Engineer: The target is a ribonuclease A-domain protein from Pseudocrenilabrinae.

Target sequence: MKVQCACLLLLSAAVLSQTYKDFKRKHILPRKGSHDCNNMMINVNDINQCKSINTFMKDKVTLVVALCSTNKKGFVTHKFDVIDCIMISSKPCLYQMLTLRKNKRIKCENGLPVHLEA

Starting minibinder: QLADPADVRAAERELASDPDDPFLQQILRFIRENRGRISARLLRTIEIIIEVYLNNYRQDGAEASVTFEDD

Predicted starting complex, target first:
């Protein structure tokens, strides 16, 4: 029972860490480099995929995490300044940048953002 | 290479029919200021952005802005 409980805790912590890492990769604007959708989407797309629309929040990741600290599980809606990368070609993957200020709904799990609703 | 002027004028008429939408008026102003210099590729990009905006952002009350690359 002790070993089984420890294994389950380690697996759930690893899953949470990976989903938060995926959230940051997909949805937090990179700190360095130009904010060019064609370059940023390379890190988001799977090898055989051109995602049709992806949202990057310009807000600091610390703000986003703080929203989940108050609402440790469930959804939080907040108005963000965002960049949406909108696909204009699929072969090759090319994107047009759109700058927006809008409400986005974030899923929180165990105090961390794990999903950004479309 | 340049967009068909008839297609550009059709886009202008459609955008002008919605004078109260600041984002569509931003695009209309861009087209008017760049008349005669809009490539077919740029016009297709503009048409895609208008469609995405109308389908996804306008109904949510989003404040939107765009900068188009010029050839």
């Amino acid at each position: 029972m002790k070993v089984q409980c420890a294994c389950l805790l380690l697996l759930s912590a690893a899953v949470l860490s990976q989903t938060y890492k995926d959230f940051k990769r997909k949805h937090i604007l990179p700190r360095k480099g130009s904010h060019d959708c064609n370059n940023m989407m390379i890190n988001v797309n799977d090898i055989n995929q051109c995602k049709s629309i992806n949202t990057f929040m310009k807000d600091k990741v610390t703000l986003v995490v703080a929203l989940c600290s108050t609402n440790k599980k469930g959804f939080v809606t907040h108005k963000f300044d965002v960049i949406d990368c909108i696909m204009i070609s699929s072969k090759p993957c090319l994107y047009q940048m759109l700058t927006l200020r809008k409400n986005k709904r974030i899923k929180c799990e165990n105090g961390l953002p794990v999903h950004l609703e479309a | 290479q340049l967009a068909d002027p008839a297609d550009v004028r059709a886009a202008e008429r459609e955008l002008a029919s919605d004078p109260d939408d600041p984002f569509l008026q931003q695009i209309l102003r861009f087209i008017r200021e760049n008349r005669g210099r809009i490539s077919a590729r740029l016009l297709r990009t503009i048409e895609i952005i208008i469609e995405v905006y109308l389908n996804n952002y306008r109904q949510d009350g989003a404040e939107a802005s765009v900068t188009f690359e010029d050839d």

All structures and effects on binding here are computed estimates, not measurements.

Could T45I+A64S+S65H give the binder a tighter hold on the target?

Analyst: No, a far looser hold is predicted. In the starting binder, T45 on helix 3 rests against target I88 and Q96. In the binder's C-terminal loop, A64 meets target L100, and S65 forms a backbone-to-backbone hydrogen bond with target T99. The variant has no reliable placement, so its contacts cannot single out a cause. The starting design remains the parent sequence, on which the next round builds.

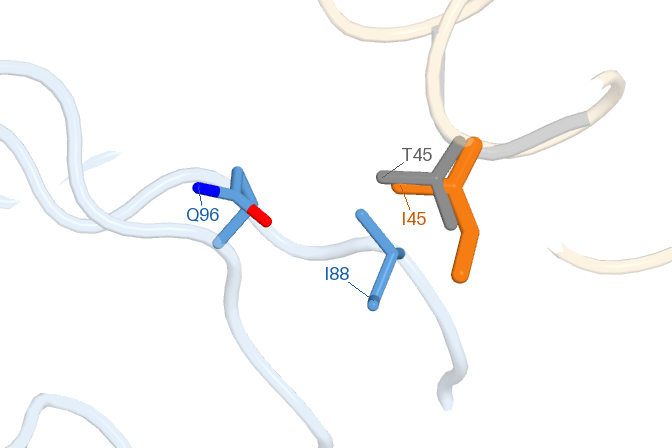
T45I is overlaid on the parent pose near target I88 and Q96, with the old side chain gray, the new one orange and target residues blue. These views use one predicted model apiece and draw its polar contacts as dashes; the discussion ignores those that don't recur across predictions.

Engineer: What happens to binding when the binder carries T45I+E47L+T67E?

Analyst: Predicted binding deteriorates sharply. Besides altering the contact with target I88 and Q96, this replaces binder E47, which has no steady partner, and T67, which has a backbone hydrogen bond to target Q96. No dependable complex emerges. T45I is common to both rounds, but neither isolates it.

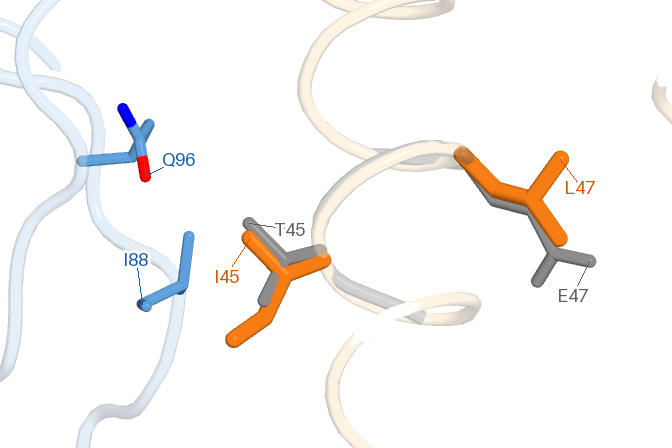
T45I+E47L is overlaid on the parent pose beside target I88 and Q96.

Engineer: Is A64E bad news for binding?

Analyst: Yes, very bad news in the prediction. Binder A64 lies against target L100, whereas the glutamate variant finds no convincing position. This change stands alone, and a plausible reason for the loss is the cost of putting a charged group against a nonpolar leucine.

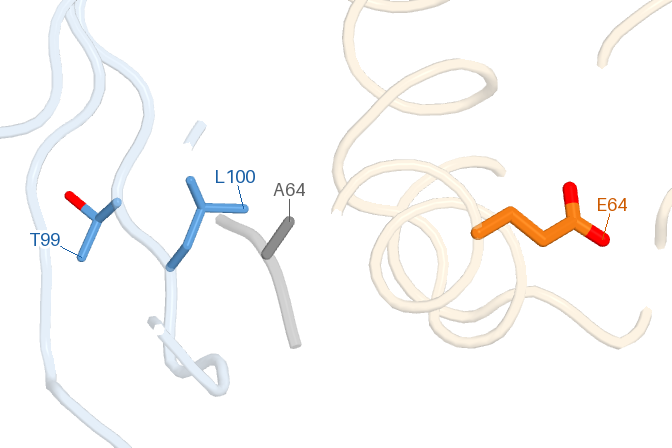
A64E appears on the parent pose with target T99 and L100.

Engineer: True or false: E63Q+A64Y would cost the binder some binding.

Analyst: True, a large loss is expected. Binder E63 bonds to target R101 through their backbones, which glutamine could also do in principle. Tyrosine may be too bulky for alanine's place beside target L100, but the variant's placement is uncertain and either change could matter.

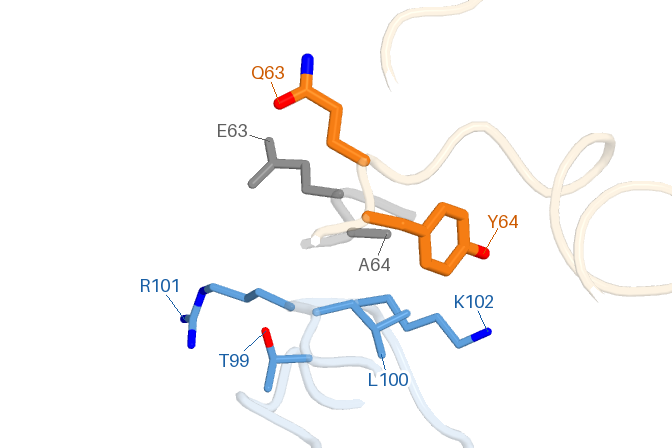
E63Q+A64Y is shown with target T99, L100, R101 and K102.

Engineer: Rate I48V+Y57E as a modification to the binder.

Analyst: Most likely very harmful, by the prediction. On helix 3, binder I48 touches target I88, while Y57 hydrogen-bonds to target D84 and lies against D84, L98 and L100. Valine shortens the first side chain, and glutamate removes the ring and could repel the aspartate. Either might explain why no clear binding arrangement remains.

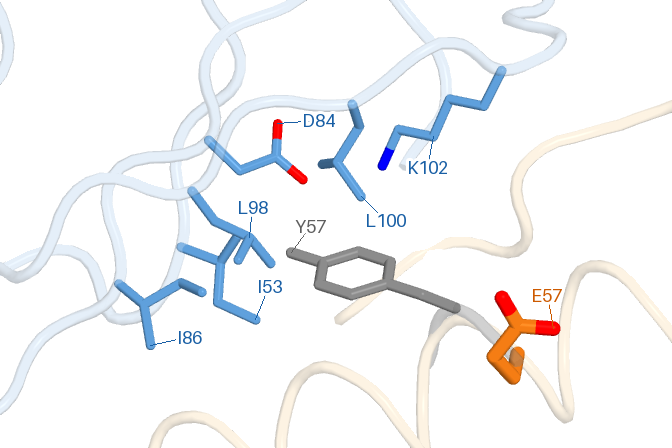
Y57E is superimposed on the parent pose among target D84, I86, L98 and L100.

Engineer: I'm deciding whether to order I49Y+A62E. Does it bind better or worse than the parent sequence?

Analyst: Worse; computed binding drops steeply. Binder I49 sits against target I86 and Q96, and loop residue A62 against target K102. Glutamate near lysine looks attractive, but there is no trustworthy structure to support a salt bridge. The tyrosine may crowd the contact made by helix 3.

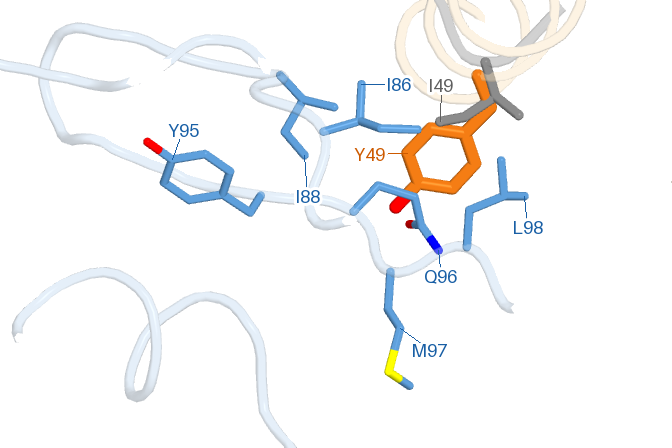
I49Y is laid onto the parent pose near target I86, I88, Q96 and L98.

Engineer: Could E63Y+V66W+F68Q tighten the hold?

Analyst: No, the modelled hold is much looser. In the parent loop, E63 bonds to the backbone of target R101, V66 nestles against target Q96 and L98, and F68 grazes that same Q96. Tryptophan may overfill the valine's space, though with three changes and no settled placement that is only an inference.

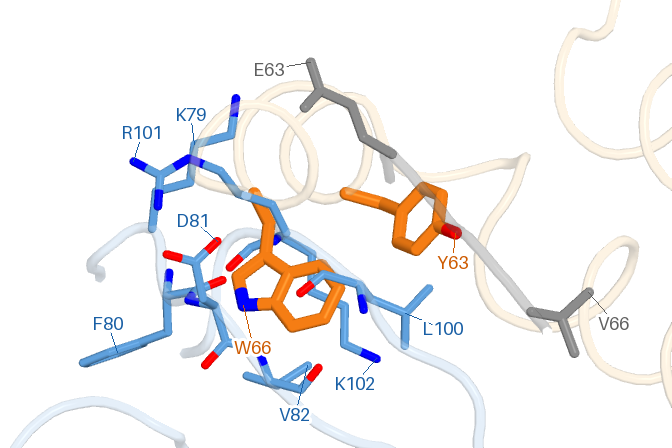
E63Y+V66W appears on the parent pose with target residues including F80, L100, R101 and K102.

Engineer: What happens to binding with S65M alone?

Analyst: It is expected to deteriorate badly. Binder S65 pairs its backbone with T99 on a target strand, and the methionine variant cannot be placed with confidence. Methionine has the same backbone groups, so that bond does not explain the loss. A small side chain may suit the loop's shape here.

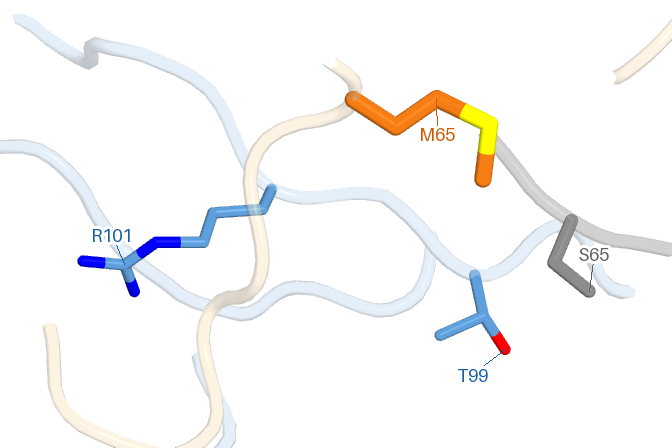
S65M is overlaid on the parent pose beside target T99 and R101.

Engineer: Is I48W+S65Q+F68Y bad news for the binder?

Analyst: Yes, predicted binding is far weaker, with no well-defined complex. The changes put a large ring where binder I48 meets target I88, lengthen the serine paired with target T99, and add a hydroxyl to the ring that skims target Q96. Excess bulk is a possible cause, but its location is unresolved.

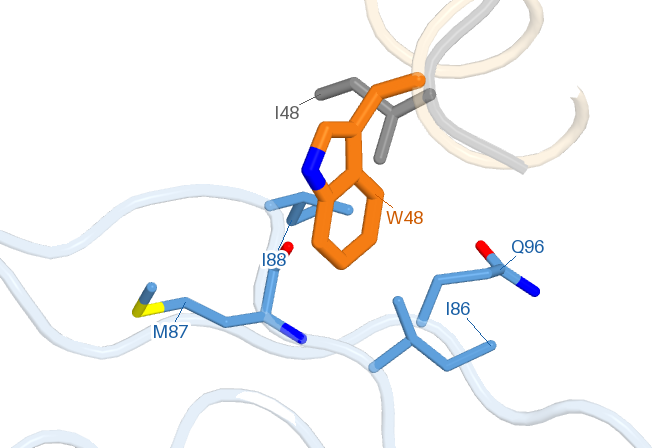
I48W is superimposed on the parent pose near target I86, M87, I88 and Q96.

Engineer: True or false: Y57Q+A64Y+S65I would cost some binding.

Analyst: True, much of the computed binding is lost, along with any definite placement. Glutamine could still hydrogen-bond to target D84, but it lacks the ring that covers target L98 and L100. The loop also gains bulk opposite target L100 and T99, so the loss cannot be assigned to Y57Q alone.

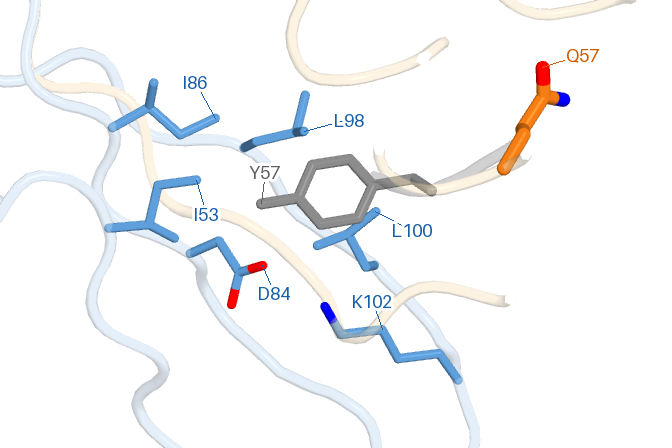
Y57Q is laid onto the parent pose among target D84, I86, L98 and L100.

Engineer: How would you rate T45S+N56L+V66L?

Analyst: Strongly harmful, according to the prediction. Serine removes a methyl group beside target I88 and Q96, V66L reshapes the contact with target Q96 and L98, and N56L replaces a helix 3 residue that only brushes target I53. These changes look mild, yet no reliable complex results, and the contacts do not say why.

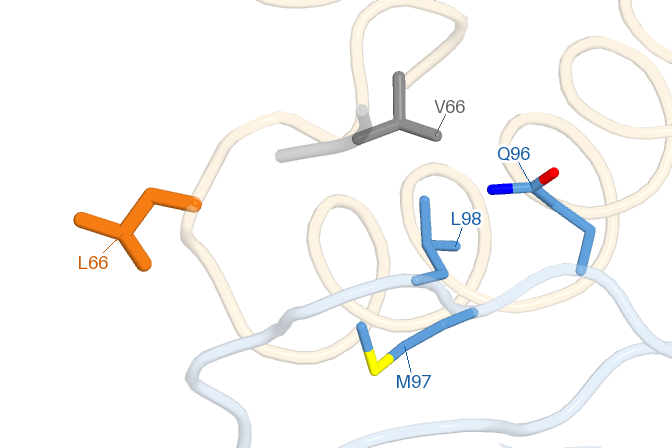
V66L appears on the parent pose with target Q96, M97 and L98.

Engineer: If I order F23D, should I expect better or worse binding than the parent sequence?

Analyst: Expect much worse. Binder F23 reaches from helix 2 to target L98, which binder Y57 and V66 also touch. The aspartate variant has no clear docking position, plausibly because a short, charged side chain cannot complete that nonpolar cluster. The parent sequence is still the starting design.

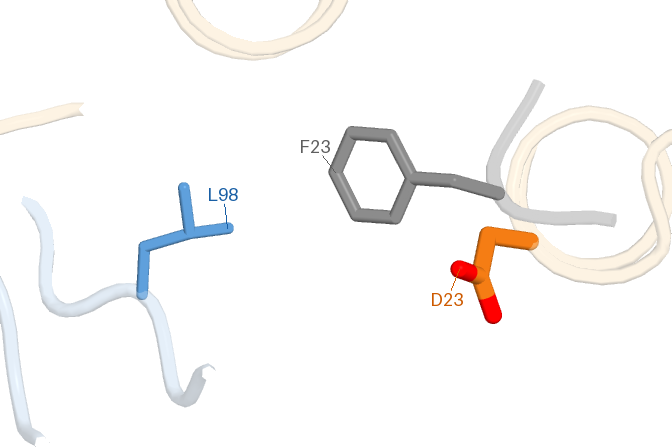
F23D is overlaid on the parent pose next to target L98.

Engineer: Could T45R give the binder a tighter hold?

Analyst: Yes, a tighter hold is predicted. Arginine rests against target I88 and Q96, just as threonine does, so no new partner explains the gain. Its long carbon chain may cover the isoleucine better while its polar tip suits the glutamine. T45R joins the parent sequence.

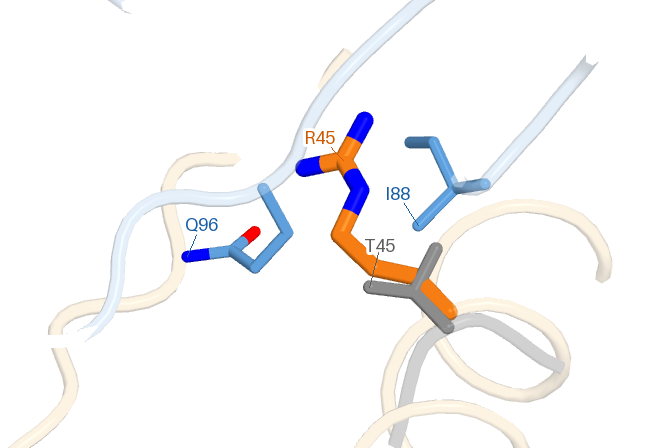
T45R is shown with target I88 and Q96.

Engineer: What happens when that parent sequence takes on R45A+I49R+F68N?

Analyst: Modelled binding deteriorates severely, and the placement becomes uncertain. Alanine strips most of the side chain facing target I88 and Q96, while I49R brings charge to nonpolar target I86. Binder F68, which now lies against target Q96, loses its ring. Each could contribute, and none is kept.

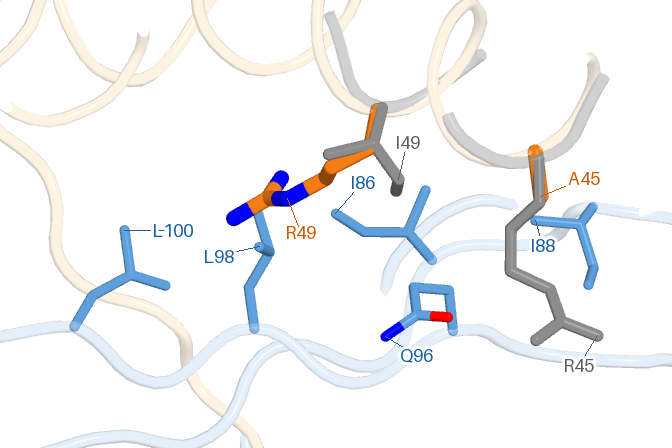
R45A+I49R is laid onto the parent pose near target I86, I88, Q96 and L98.

Engineer: Is S65H+F68H bad news for binding?

Analyst: Yes, the expected loss is large. Histidines replace the serine paired with target T99 and the phenylalanine against target Q96, leaving no credible bound arrangement. This fits a preference for serine at binder position 65, although the more polar ring at 68 may also hurt.

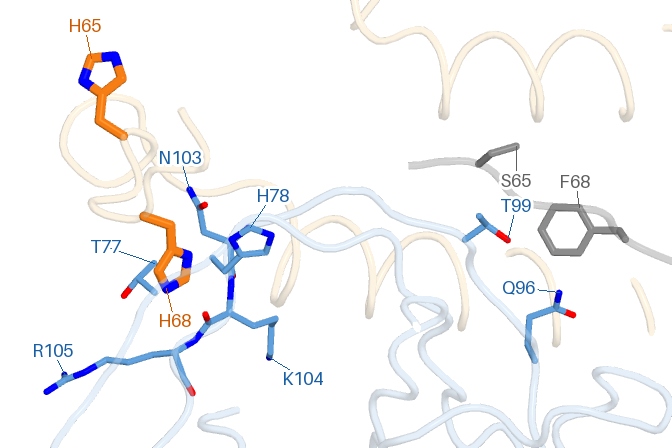
S65H+F68H appears on the parent pose with target residues including Q96 and T99.

Engineer: True or false: R13A+N56R+E69P would cost the binder some binding.

Analyst: False; it gains predicted binding. Binder R56 settles against target I53, which asparagine hardly reaches. In the loop, P69 lightly touches target Q96, where E69 has no steady contact, and binder R45 gains a hydrogen bond to that glutamine. Position 13, on helix 1, has no steady target contact before or after. Arginine's reach or proline's stiffening of the loop could help, but their effects are not separated. All three changes enter the parent sequence.

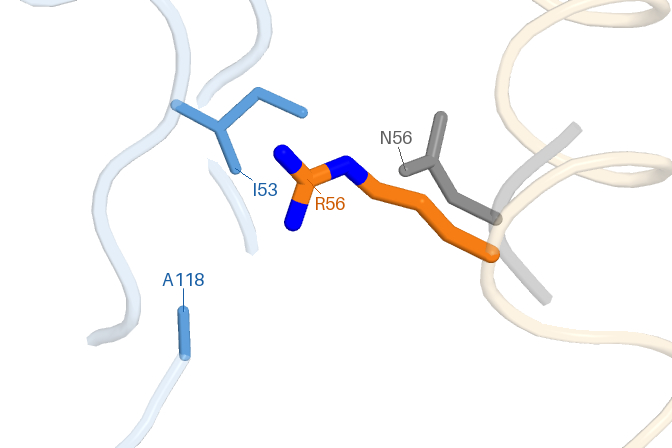
N56R is shown with target I53 and A118.

Engineer: Rate A64L+D70L as a modification.

Analyst: Beneficial, most likely, going by the prediction. Binder L64 keeps alanine's contact with target L100 and offers it more nonpolar surface, while position 70 has no steady partner in either form. Elsewhere, binder D60 gains a salt bridge with target K102, and binder E63 loses its backbone bond to target R101. Leucine may fit where charged glutamate or bulky tyrosine does not, though D70L could share the credit. Both changes carry forward.

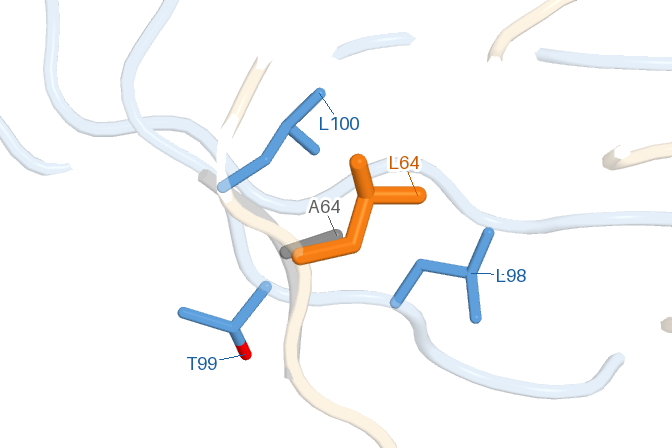
A64L is shown with target L98, T99 and L100.

Engineer: I'm considering an order of V52R+L64T+S65Y. Is it better or worse than the current parent sequence?

Analyst: Worse; computed binding drops a long way. Yet R52 still meets target I86 as valine does, T64 touches target L98 as well as L100, and Y65 retains the backbone bond to target T99. The contacts alone do not explain the loss. Charge beside isoleucine, a more polar group against the leucines, or bulk at binder position 65 could each be costly. The parent sequence stays.

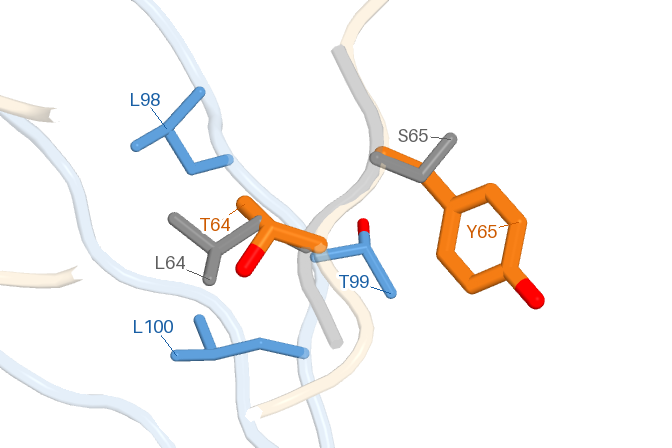
L64T+S65Y is shown with target L98, T99 and L100.

Engineer: Could R45H+E63R give a tighter hold?

Analyst: No, the predicted hold is far looser. Histidine keeps the contact with target I88 but loses arginine's hydrogen bond to target Q96, perhaps because it is shorter. Binder position 63 only skims target T99, L100 and R101 either way, and binder I49 picks up a contact with target I88. The lost bond is a plausible cause, though reversing a charge near target R101 may also count. Neither change is kept.

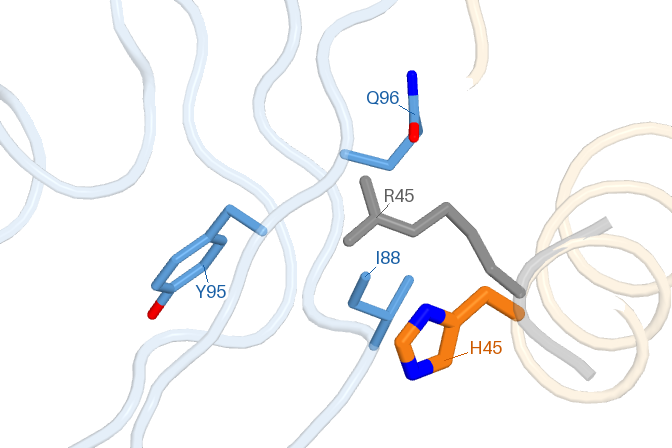
R45H is shown with target I88, Y95 and Q96.

Engineer: Which design ranks highest overall?

Analyst: The one carrying R13A+T45R+N56R+A64L+E69P+D70L, which is predicted to bind far better than the start and has a confidently modelled interface.

Its sequence: QLADPADVRAAEAELASDPDDPFLQQILRFIRENRGRISARLLRRIEIIIEVYLNRYRQDGAELSVTFPLD

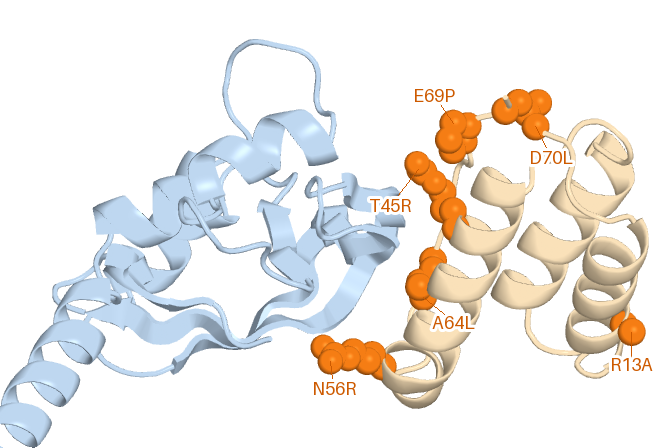
The whole final complex shows the target in pale blue and the binder in pale orange, with side chains that differ from the start as orange spheres.

Engineer: What does this target want from a binder?

Analyst: The predictions favor nonpolar cover for its strands, supported by polar bonds. Binder F23 covers target L98, I48 covers target I88, and I49 and V52 cover target I86. Binder Y57 does both jobs, lying over target I86, L98 and L100 while hydrogen-bonding to target D84. Arginine at binder position 45, facing target I88 and Q96, is the only gain isolated by a single change. Binder R56 against target I53 and L64 against target L100 are favored within combinations, and binder D60 supplies an acid for target K102.

Along the binder loop, the predictions favor keeping S65 and T67, with their backbone bonds to target T99 and Q96, and nonpolar V66 and F68 beside that glutamine. The clearest things to avoid are aspartate at binder position 23, glutamate at 64 and methionine at 65. Less directly, the combined changes argue against charge at 49, 52 or 57, large rings at 48, 49, 64 or 66, other large residues at 65, and shortening R45.